# Minibinder design review: large ribosomal subunit protein bL21

Target, bL21: MFAIIQTGGKQYRVSEGDVIRVESLQGEAGDKVELKALFVGGEQTVFGEDAGKYTVQAEVVEHGRGKKIYIRKYKSGVQYRRRTGHRQNFTAIKILGIQG

Starting binder: GESVKELFDELIEQLKEIKEKLKRRGDKELADTAREAIEELREIKEKHDDDEILIKDIFSVLSRLQKIAKDFPDEAKRILNRLIEVVFPRQ

Co-folded model of the target and the binder:
Amino acid sequence: MFAIIQTGGKQYRVSEGDVIRVESLQGEAGDKVELKALFVGGEQTVFGEDAGKYTVQAEVVEHGRGKKIYIRKYKSGVQYRRRTGHRQNFTAIKILGIQG
Amino acid sequence: GESVKELFDELIEQLKEIKEKLKRRGDKELADTAREAIEELREIKEKHDDDEILIKDIFSVLSRLQKIAKDFPDEAKRILNRLIEVVFPRQ
Repeated sequence: MFAIIQTGGKQYRVSEGDVIRVESLQGEAGDKVELKALFVGGEQTVFGEDAGKYTVQAEVVEHGRGKKIYIRKYKSGVQYRRRTGHRQNFTAIKILGIQG
Repeated sequence: GESVKELFDELIEQLKEIKEKLKRRGDKELADTAREAIEELREIKEKHDDDEILIKDIFSVLSRLQKIAKDFPDEAKRILNRLIEVVFPRQ
């Protein structure tokens, strides 16, 4: 059984036991988070209005900064390296279950 | 890349086969449902090249596949599951 959730403007496919990095959420490690399921798949297929009864239970694991990303086209080496040093913040969450 | 487009084309061909079976047995309404699902898959295929596909963008195709599944449960389920894997692969 898996779900598709949306948080921070992004979608994630998740199953119980997964640890995923999402756009930053509020909370401390150990805090519980509920996320709305947009789609539930596997043995059953649920979406639209019927998905509204499903929630994804998660726990905050940690917060951090991701790998550096390149924002624009390659430039000269010095300026390129300085501009490409931006990291995006994330929250790691552990998926505890999908409940309907 | 090209493998994603090939996967969409495979799904479209499988739906065309279902559509032809429905036409031969005289089920015009469900054959039209299959035709509309094919056209929606083509639109999703083109969007996949340019933009991220959201789960809500495919709800209409999923709903049509569930209707078809009442008569072709194995085939429609396989197409539905494969579409989800193509668009939202495991991380």

The site on bL21 combines hydrophobic strand residues (Phe2, Ile4, Leu38, Phe39), the polar Gln11 and Arg13, and a loop carrying Thr45 and Phe47. The binder meets it with helices 3 and 4 and their neighboring loops. Every residue discussed below 50 is the target's, and every one above 50 is the binder's. All structures and binding outcomes here are computed, not measured.

## 1. I55V and R90L

Binder Ile55, in helix 3, touches target Ile4, Gln11, Leu38 and Phe39, while loop residue Arg90 lies against the like-charged Arg13. With I55V and R90L, the predicted result is a large impairment of binding.

Val55 keeps the same partners, and Leu90 still meets Arg13. The smaller valine may fill its space less well, but the contacts do not explain so large a loss.

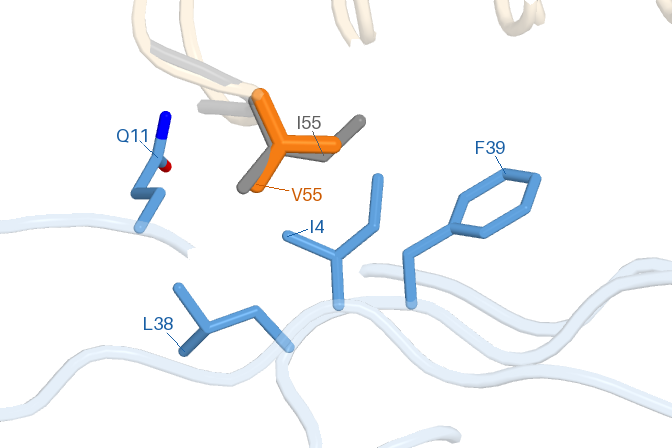
I55V near target Ile4, Gln11, Leu38 and Phe39, with the old side chain gray, the new one orange and target residues blue. The close-ups each come from a single predicted structure, whose polar contacts are dashed; some don't hold up in repeat predictions, and the text doesn't count them.

## 2. I53L and F88Y

Both positions are in loops. Ile53 makes a backbone hydrogen bond to target Gln11, and Phe88 rests on Ile4 with a backbone hydrogen bond to Arg13. Under I53L and F88Y, the modelled interface becomes much weaker.

Tyr88 adds a hydrogen bond to Gln11 and contact with Gln11 and Arg13, but Leu53 loses its hold. The loop around position 53 may have been disturbed.

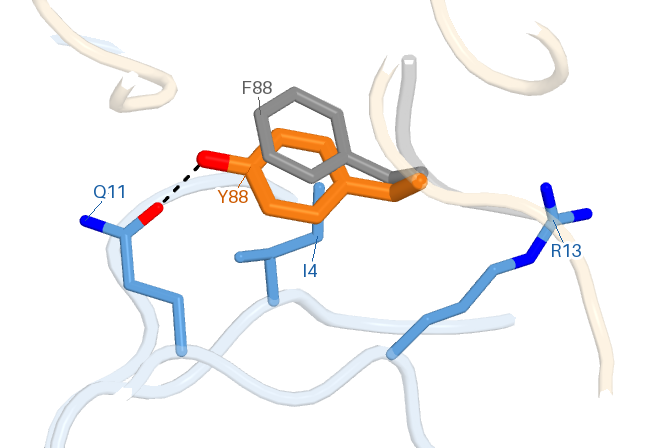
F88Y near target Ile4, Gln11 and Arg13.

## 3. S63H and F88Y

Ser63, in helix 3, touches target Phe47, and Phe88 sits on Ile4. Introduce S63H and F88Y, and the prediction is a decline in binding.

His63 stays on Phe47, Tyr88 again hydrogen-bonds to Gln11, and Phe59 reaches Gly48. These gains leave the decline unexplained, though tyrosine is common to this candidate and the last.

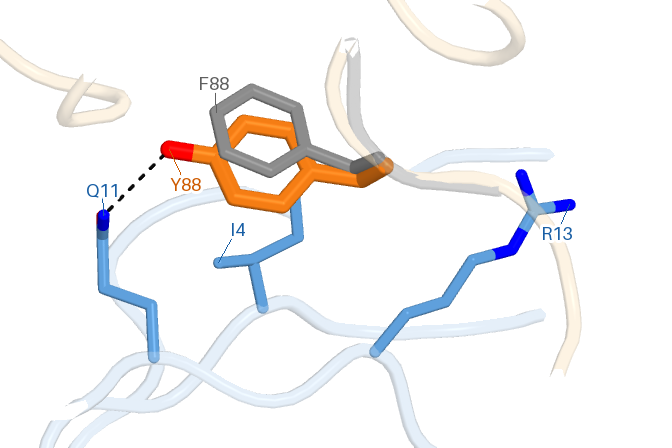
F88Y beside target Ile4, Gln11 and Arg13.

## 4. F88L and R90M

Phe88 and Arg90 both hold the binder's tail against target Arg13. If F88L and R90M are made, binding is expected to be poorer.

Leu88 touches Ile4 and Arg13 but loses the backbone hydrogen bond, Met90 has no stable partner, and Glu85 loses its salt bridge to Arg13. Lys56 gains contact with Leu38, which apparently cannot offset the looser tail.

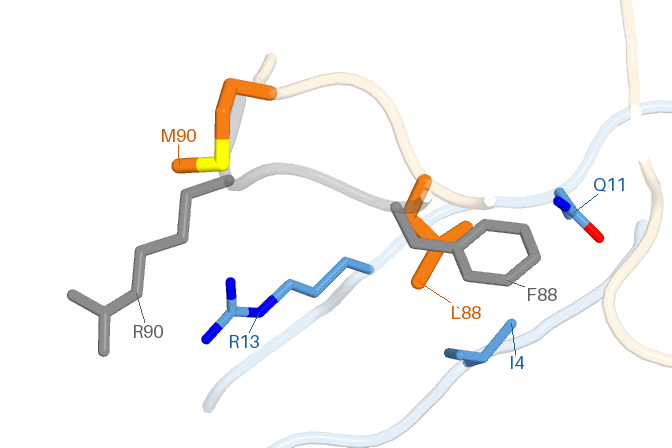
F88L and R90M near target Ile4, Gln11 and Arg13.

## 5. L80Y and E85Q

In helix 4, Leu80 contacts target Thr45 and Glu85 pairs with Arg13. The binder bearing L80Y and E85Q is predicted to engage the target far less tightly than the best design so far.

Tyr80 reaches Phe39 as well as Thr45, but neutral Gln85 only grazes Arg13, and Ser63 leaves Phe47. The lost charge pair and the added bulk could both contribute.

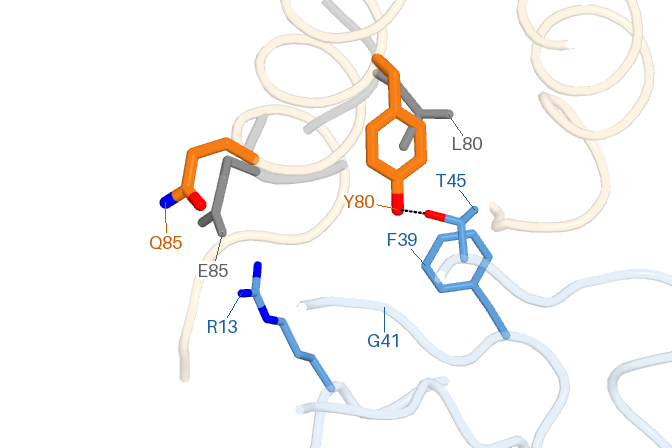
L80Y and E85Q with target Arg13, Phe39, Gly41 and Thr45.

## 6. I53M and P89A

Ile53 bonds to target Gln11 through the backbone, and Pro89, in the tail, brushes Arg13. I53M with P89A is predicted to weaken binding.

Met53 keeps its bond, while Ala89 makes no lasting contact. Phe88 now leans on Tyr12 and Arg13, but its backbone hydrogen bond and the Glu85 salt bridge disappear. Proline's rigidity may help keep the tail in register.

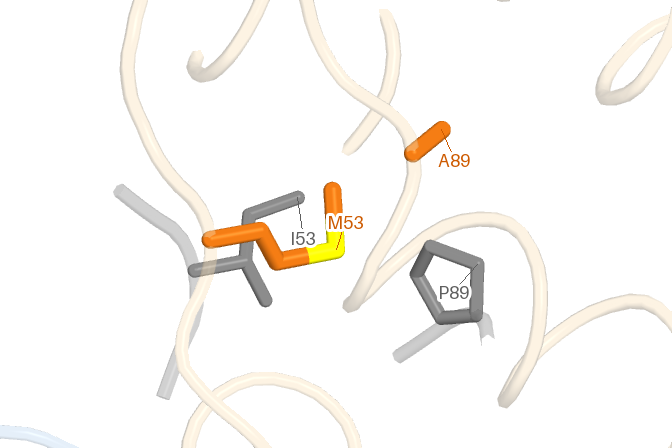
I53M and P89A, with no target residue near enough to draw.

## 7. I53A and P89L

The same loop residues, Ile53 at target Gln11 and Pro89 near Arg13, are changed by I53A and P89L. What follows is a severe predicted impairment.

The binder can no longer be placed reliably on the target, so no contact can be blamed.

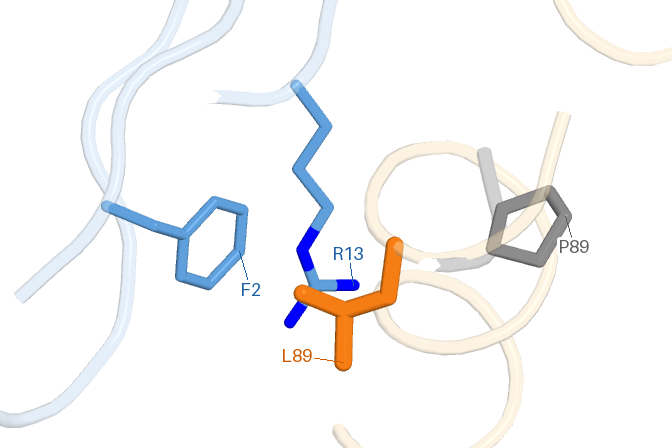
P89L, overlaid on the earlier design's pose, near target Phe2 and Arg13.

## 8. E52A and F88W

Loop residue Glu52 skims target Gln11, while Phe88 contacts Ile4 and bonds to Arg13. Under E52A and F88W, the computed interface becomes weaker.

Ala52 has no regular contact. Trp88 touches Ile4 and Gln11 but lacks the backbone hydrogen bond to Arg13, perhaps because its larger ring displaces the loop.

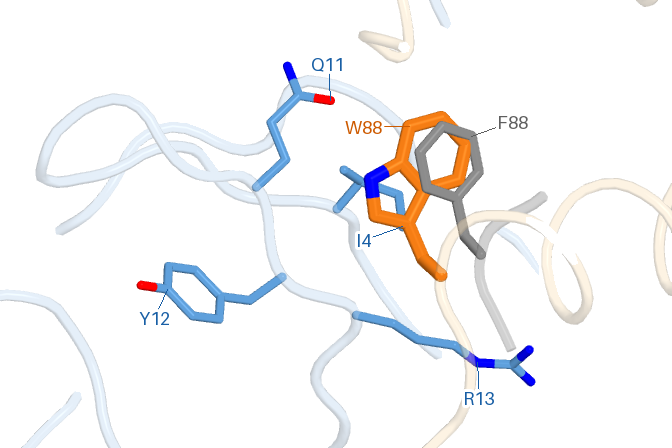
F88W near target Ile4, Gln11, Tyr12 and Arg13.

## 9. S63A and L80K

Ser63 and Leu80 face the target loop, at Phe47 and Thr45 respectively. Introducing S63A and L80K brings a predicted decline in binding.

Both contacts persist, and Lys80 adds a hydrogen bond to Thr45. That bond may not repay the cost of putting a charge where leucine was.

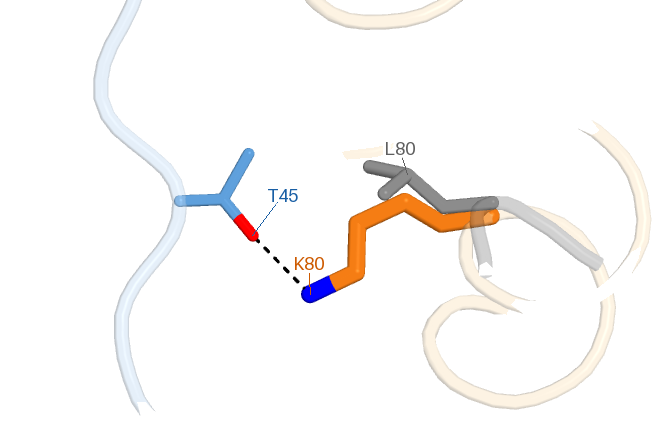
L80K beside target Thr45.

## 10. N81Y and R90P

Asn81, in helix 4, has no consistent target contact, and Arg90 sits close to target Arg13. If N81Y and R90P are made, binding is expected to be better. This becomes the best design so far, and both mutations carry forward.

Tyr81 nestles against Phe2, Phe39, Gly41 and Thr45, hydrogen-bonding to Thr45 and the backbone of Gly42 and Gln44. Its ring suits the hydrophobic patch, and its hydroxyl suits the polar rim. Pro90 touches Arg13 without repelling it. Phe59 gains Gly48 and Gln91 gains Ile20, although the Glu85 salt bridge is lost. Tyr81 looks the likelier contributor, but neither mutation is tested alone.

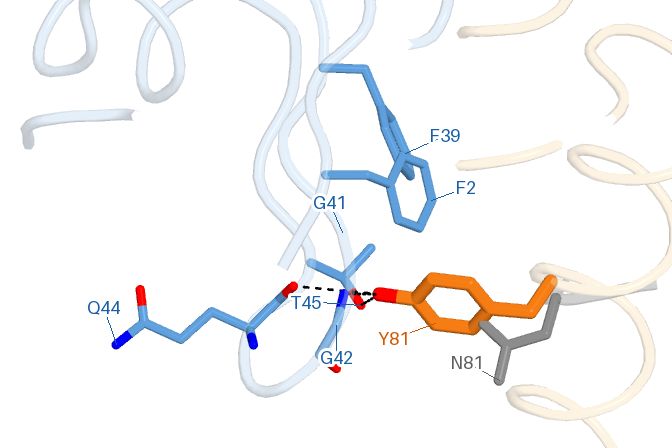
N81Y among target Phe2, Phe39, Gly41, Gly42, Gln44 and Thr45.

## 11. L54M and S63A

Loop residue Leu54 lies on target Gln11, and Ser63 now only brushes Phe47. The binder bearing L54M and S63A is predicted to engage about as tightly as the best design so far, and neither mutation is kept.

Met54 stays on Gln11 and Ala63 meets Phe47. The apparent tolerance for alanine points to Lys80 as the problem in candidate 9, though the background differs.

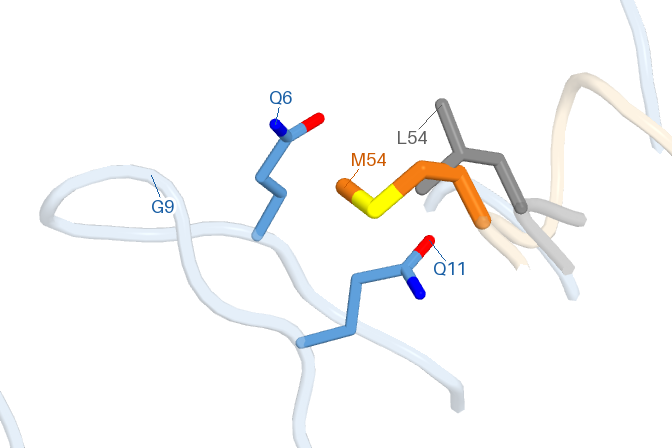
L54M near target Gln6, Gly9 and Gln11.

## 12. Q66K and Y81Q

Gln66, in helix 3, contacts target Phe47, and Tyr81 spans the patch from Phe2 to Thr45. Q66K with Y81Q is predicted to weaken binding.

Lys66 retains Phe47 and adds a hydrogen bond to the Thr45 backbone. Gln81 merely grazes Gly42, and the Gly48 and Ile20 contacts go. Glutamine seems unable to replace the ring and its precisely placed hydroxyl.

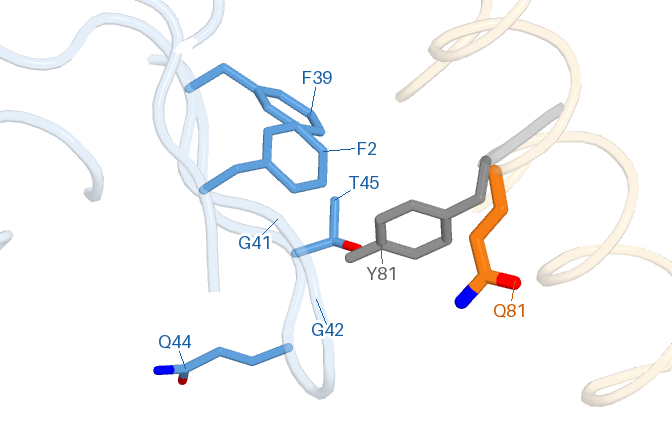
Y81Q among target Phe2, Phe39, Gly41, Gly42, Gln44 and Thr45.

## 13. K77Y and E85D

In helix 4, Lys77 is in marginal contact with target Gly42, as is Glu85 with Arg13. The binder is changed by K77Y and E85D, and the predicted effect is an enhancement. This is now the best design so far, with both mutations retained.

Tyr77 settles against Thr45, and Asp85 restores the salt bridge to Arg13, perhaps because the shorter acid fits the spacing. Either could account for the gain, which comes despite Ile55 losing side-chain contact with Gln11 and Gln91 leaving Ile20.

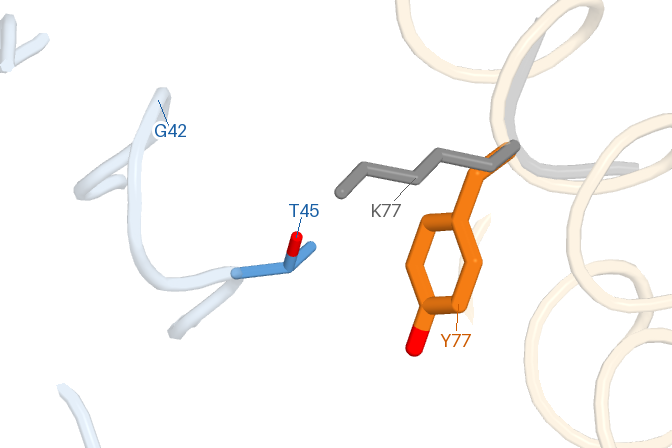
K77Y near target Gly42 and Thr45.

## 14. Q66K and I84V

Gln66 touches target Phe47, and Ile84, in helix 4, sits against Phe2 and Phe39. Under Q66K and I84V, the modelled interface is neither clearly stronger nor weaker, so neither is adopted.

Val84 keeps both aromatic partners. Lys66 again bonds to the Thr45 backbone, while Ile53 loses its bond to Gln11. Lysine's apparent tolerance here suggests that Y81Q drove the decline in candidate 12.

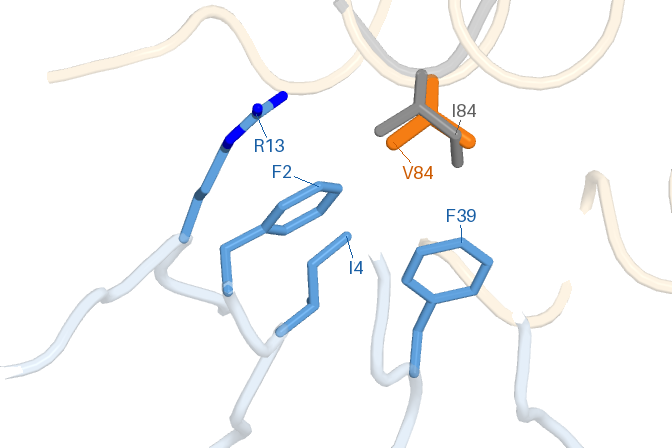
I84V near target Phe2, Ile4, Arg13 and Phe39.

## 15. L54K and I84A

Leu54 contacts target Gln11, and Ile84 covers Phe2 and Phe39. Introduce L54K and I84A, and predicted binding declines steeply.

Lys54 stays on Gln11 and Ile55 regains it, but the Ile53 hydrogen bond is lost. Ala84 leaves both phenylalanines and only skims Arg13. Candidate 14 loses the same bond without a net penalty, so a hydrophobic gap at 84 is the likelier cause, though the new charge at 54 may contribute.

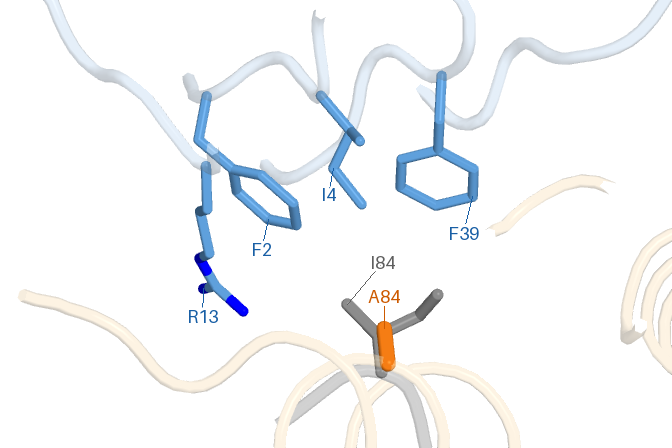
I84A near target Phe2, Ile4, Arg13 and Phe39.

## 16. L62W and Y81S

Leu62, in helix 3, touches target Phe39 and Phe47, while Tyr81 links the phenylalanine patch to the target loop. If L62W and Y81S are made, binding is expected to be far poorer.

Trp62 extends to Leu38, but Ser81 scarcely reaches Phe39 and Thr45. The binder shifts, gaining some contacts while Ile53 and Leu54 release Gln11 and Ile55 leaves Ile4. Added bulk at 62 and a void at 81 may together unseat it.

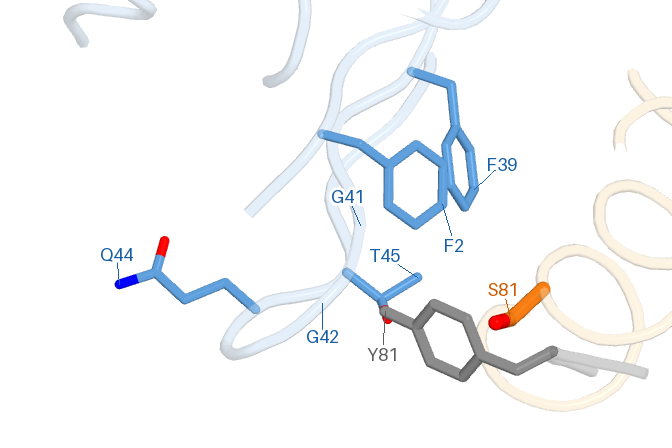
Y81S among target Phe2, Phe39, Gly41, Gly42, Gln44 and Thr45.

## What bL21 wants from a binder

The best design overall is candidate 13, which carries K77Y, N81Y, E85D and R90P. Its interface is modelled with confidence, and it is predicted to bind better than the start.

Final binder: GESVKELFDELIEQLKEIKEKLKRRGDKELADTAREAIEELREIKEKHDDDEILIKDIFSVLSRLQKIAKDFPDEAYRILYRLIDVVFPPQ

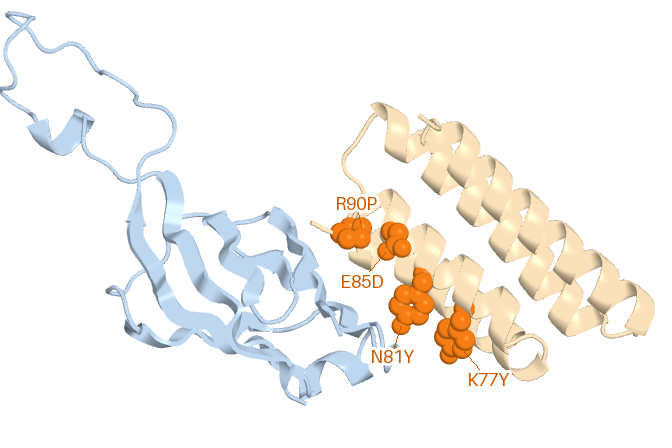
The final complex, with the target pale blue, the binder pale orange and side chains that differ from the start as orange spheres.

The predictions favor hydrophobic cover over target Phe2, Ile4, Leu38 and Phe39, supplied by binder Ile55, Leu62, Ile84 and Phe88. Valine appears tolerable at 84. They favor tyrosine at 81, joining that patch to the Gly42–Thr45 loop, with Tyr77 and Leu80 alongside on Thr45. Phe59 and Leu62 cover Phe47, where positions 63 and 66 allow some variation. Target Arg13 is best met by an acid at 85, the Phe88 backbone and an uncharged proline at 90, while Gln11 takes backbone hydrogen bonds from 53 and 55.

The predictions discourage losing the ring at 81, shrinking 84 to alanine, and replacing Ile53, Leu80, Phe88 or Pro89, although every such change was tested with a partner mutation. They also caution against chasing an added hydrogen bond at the expense of hydrophobic fit or loop geometry.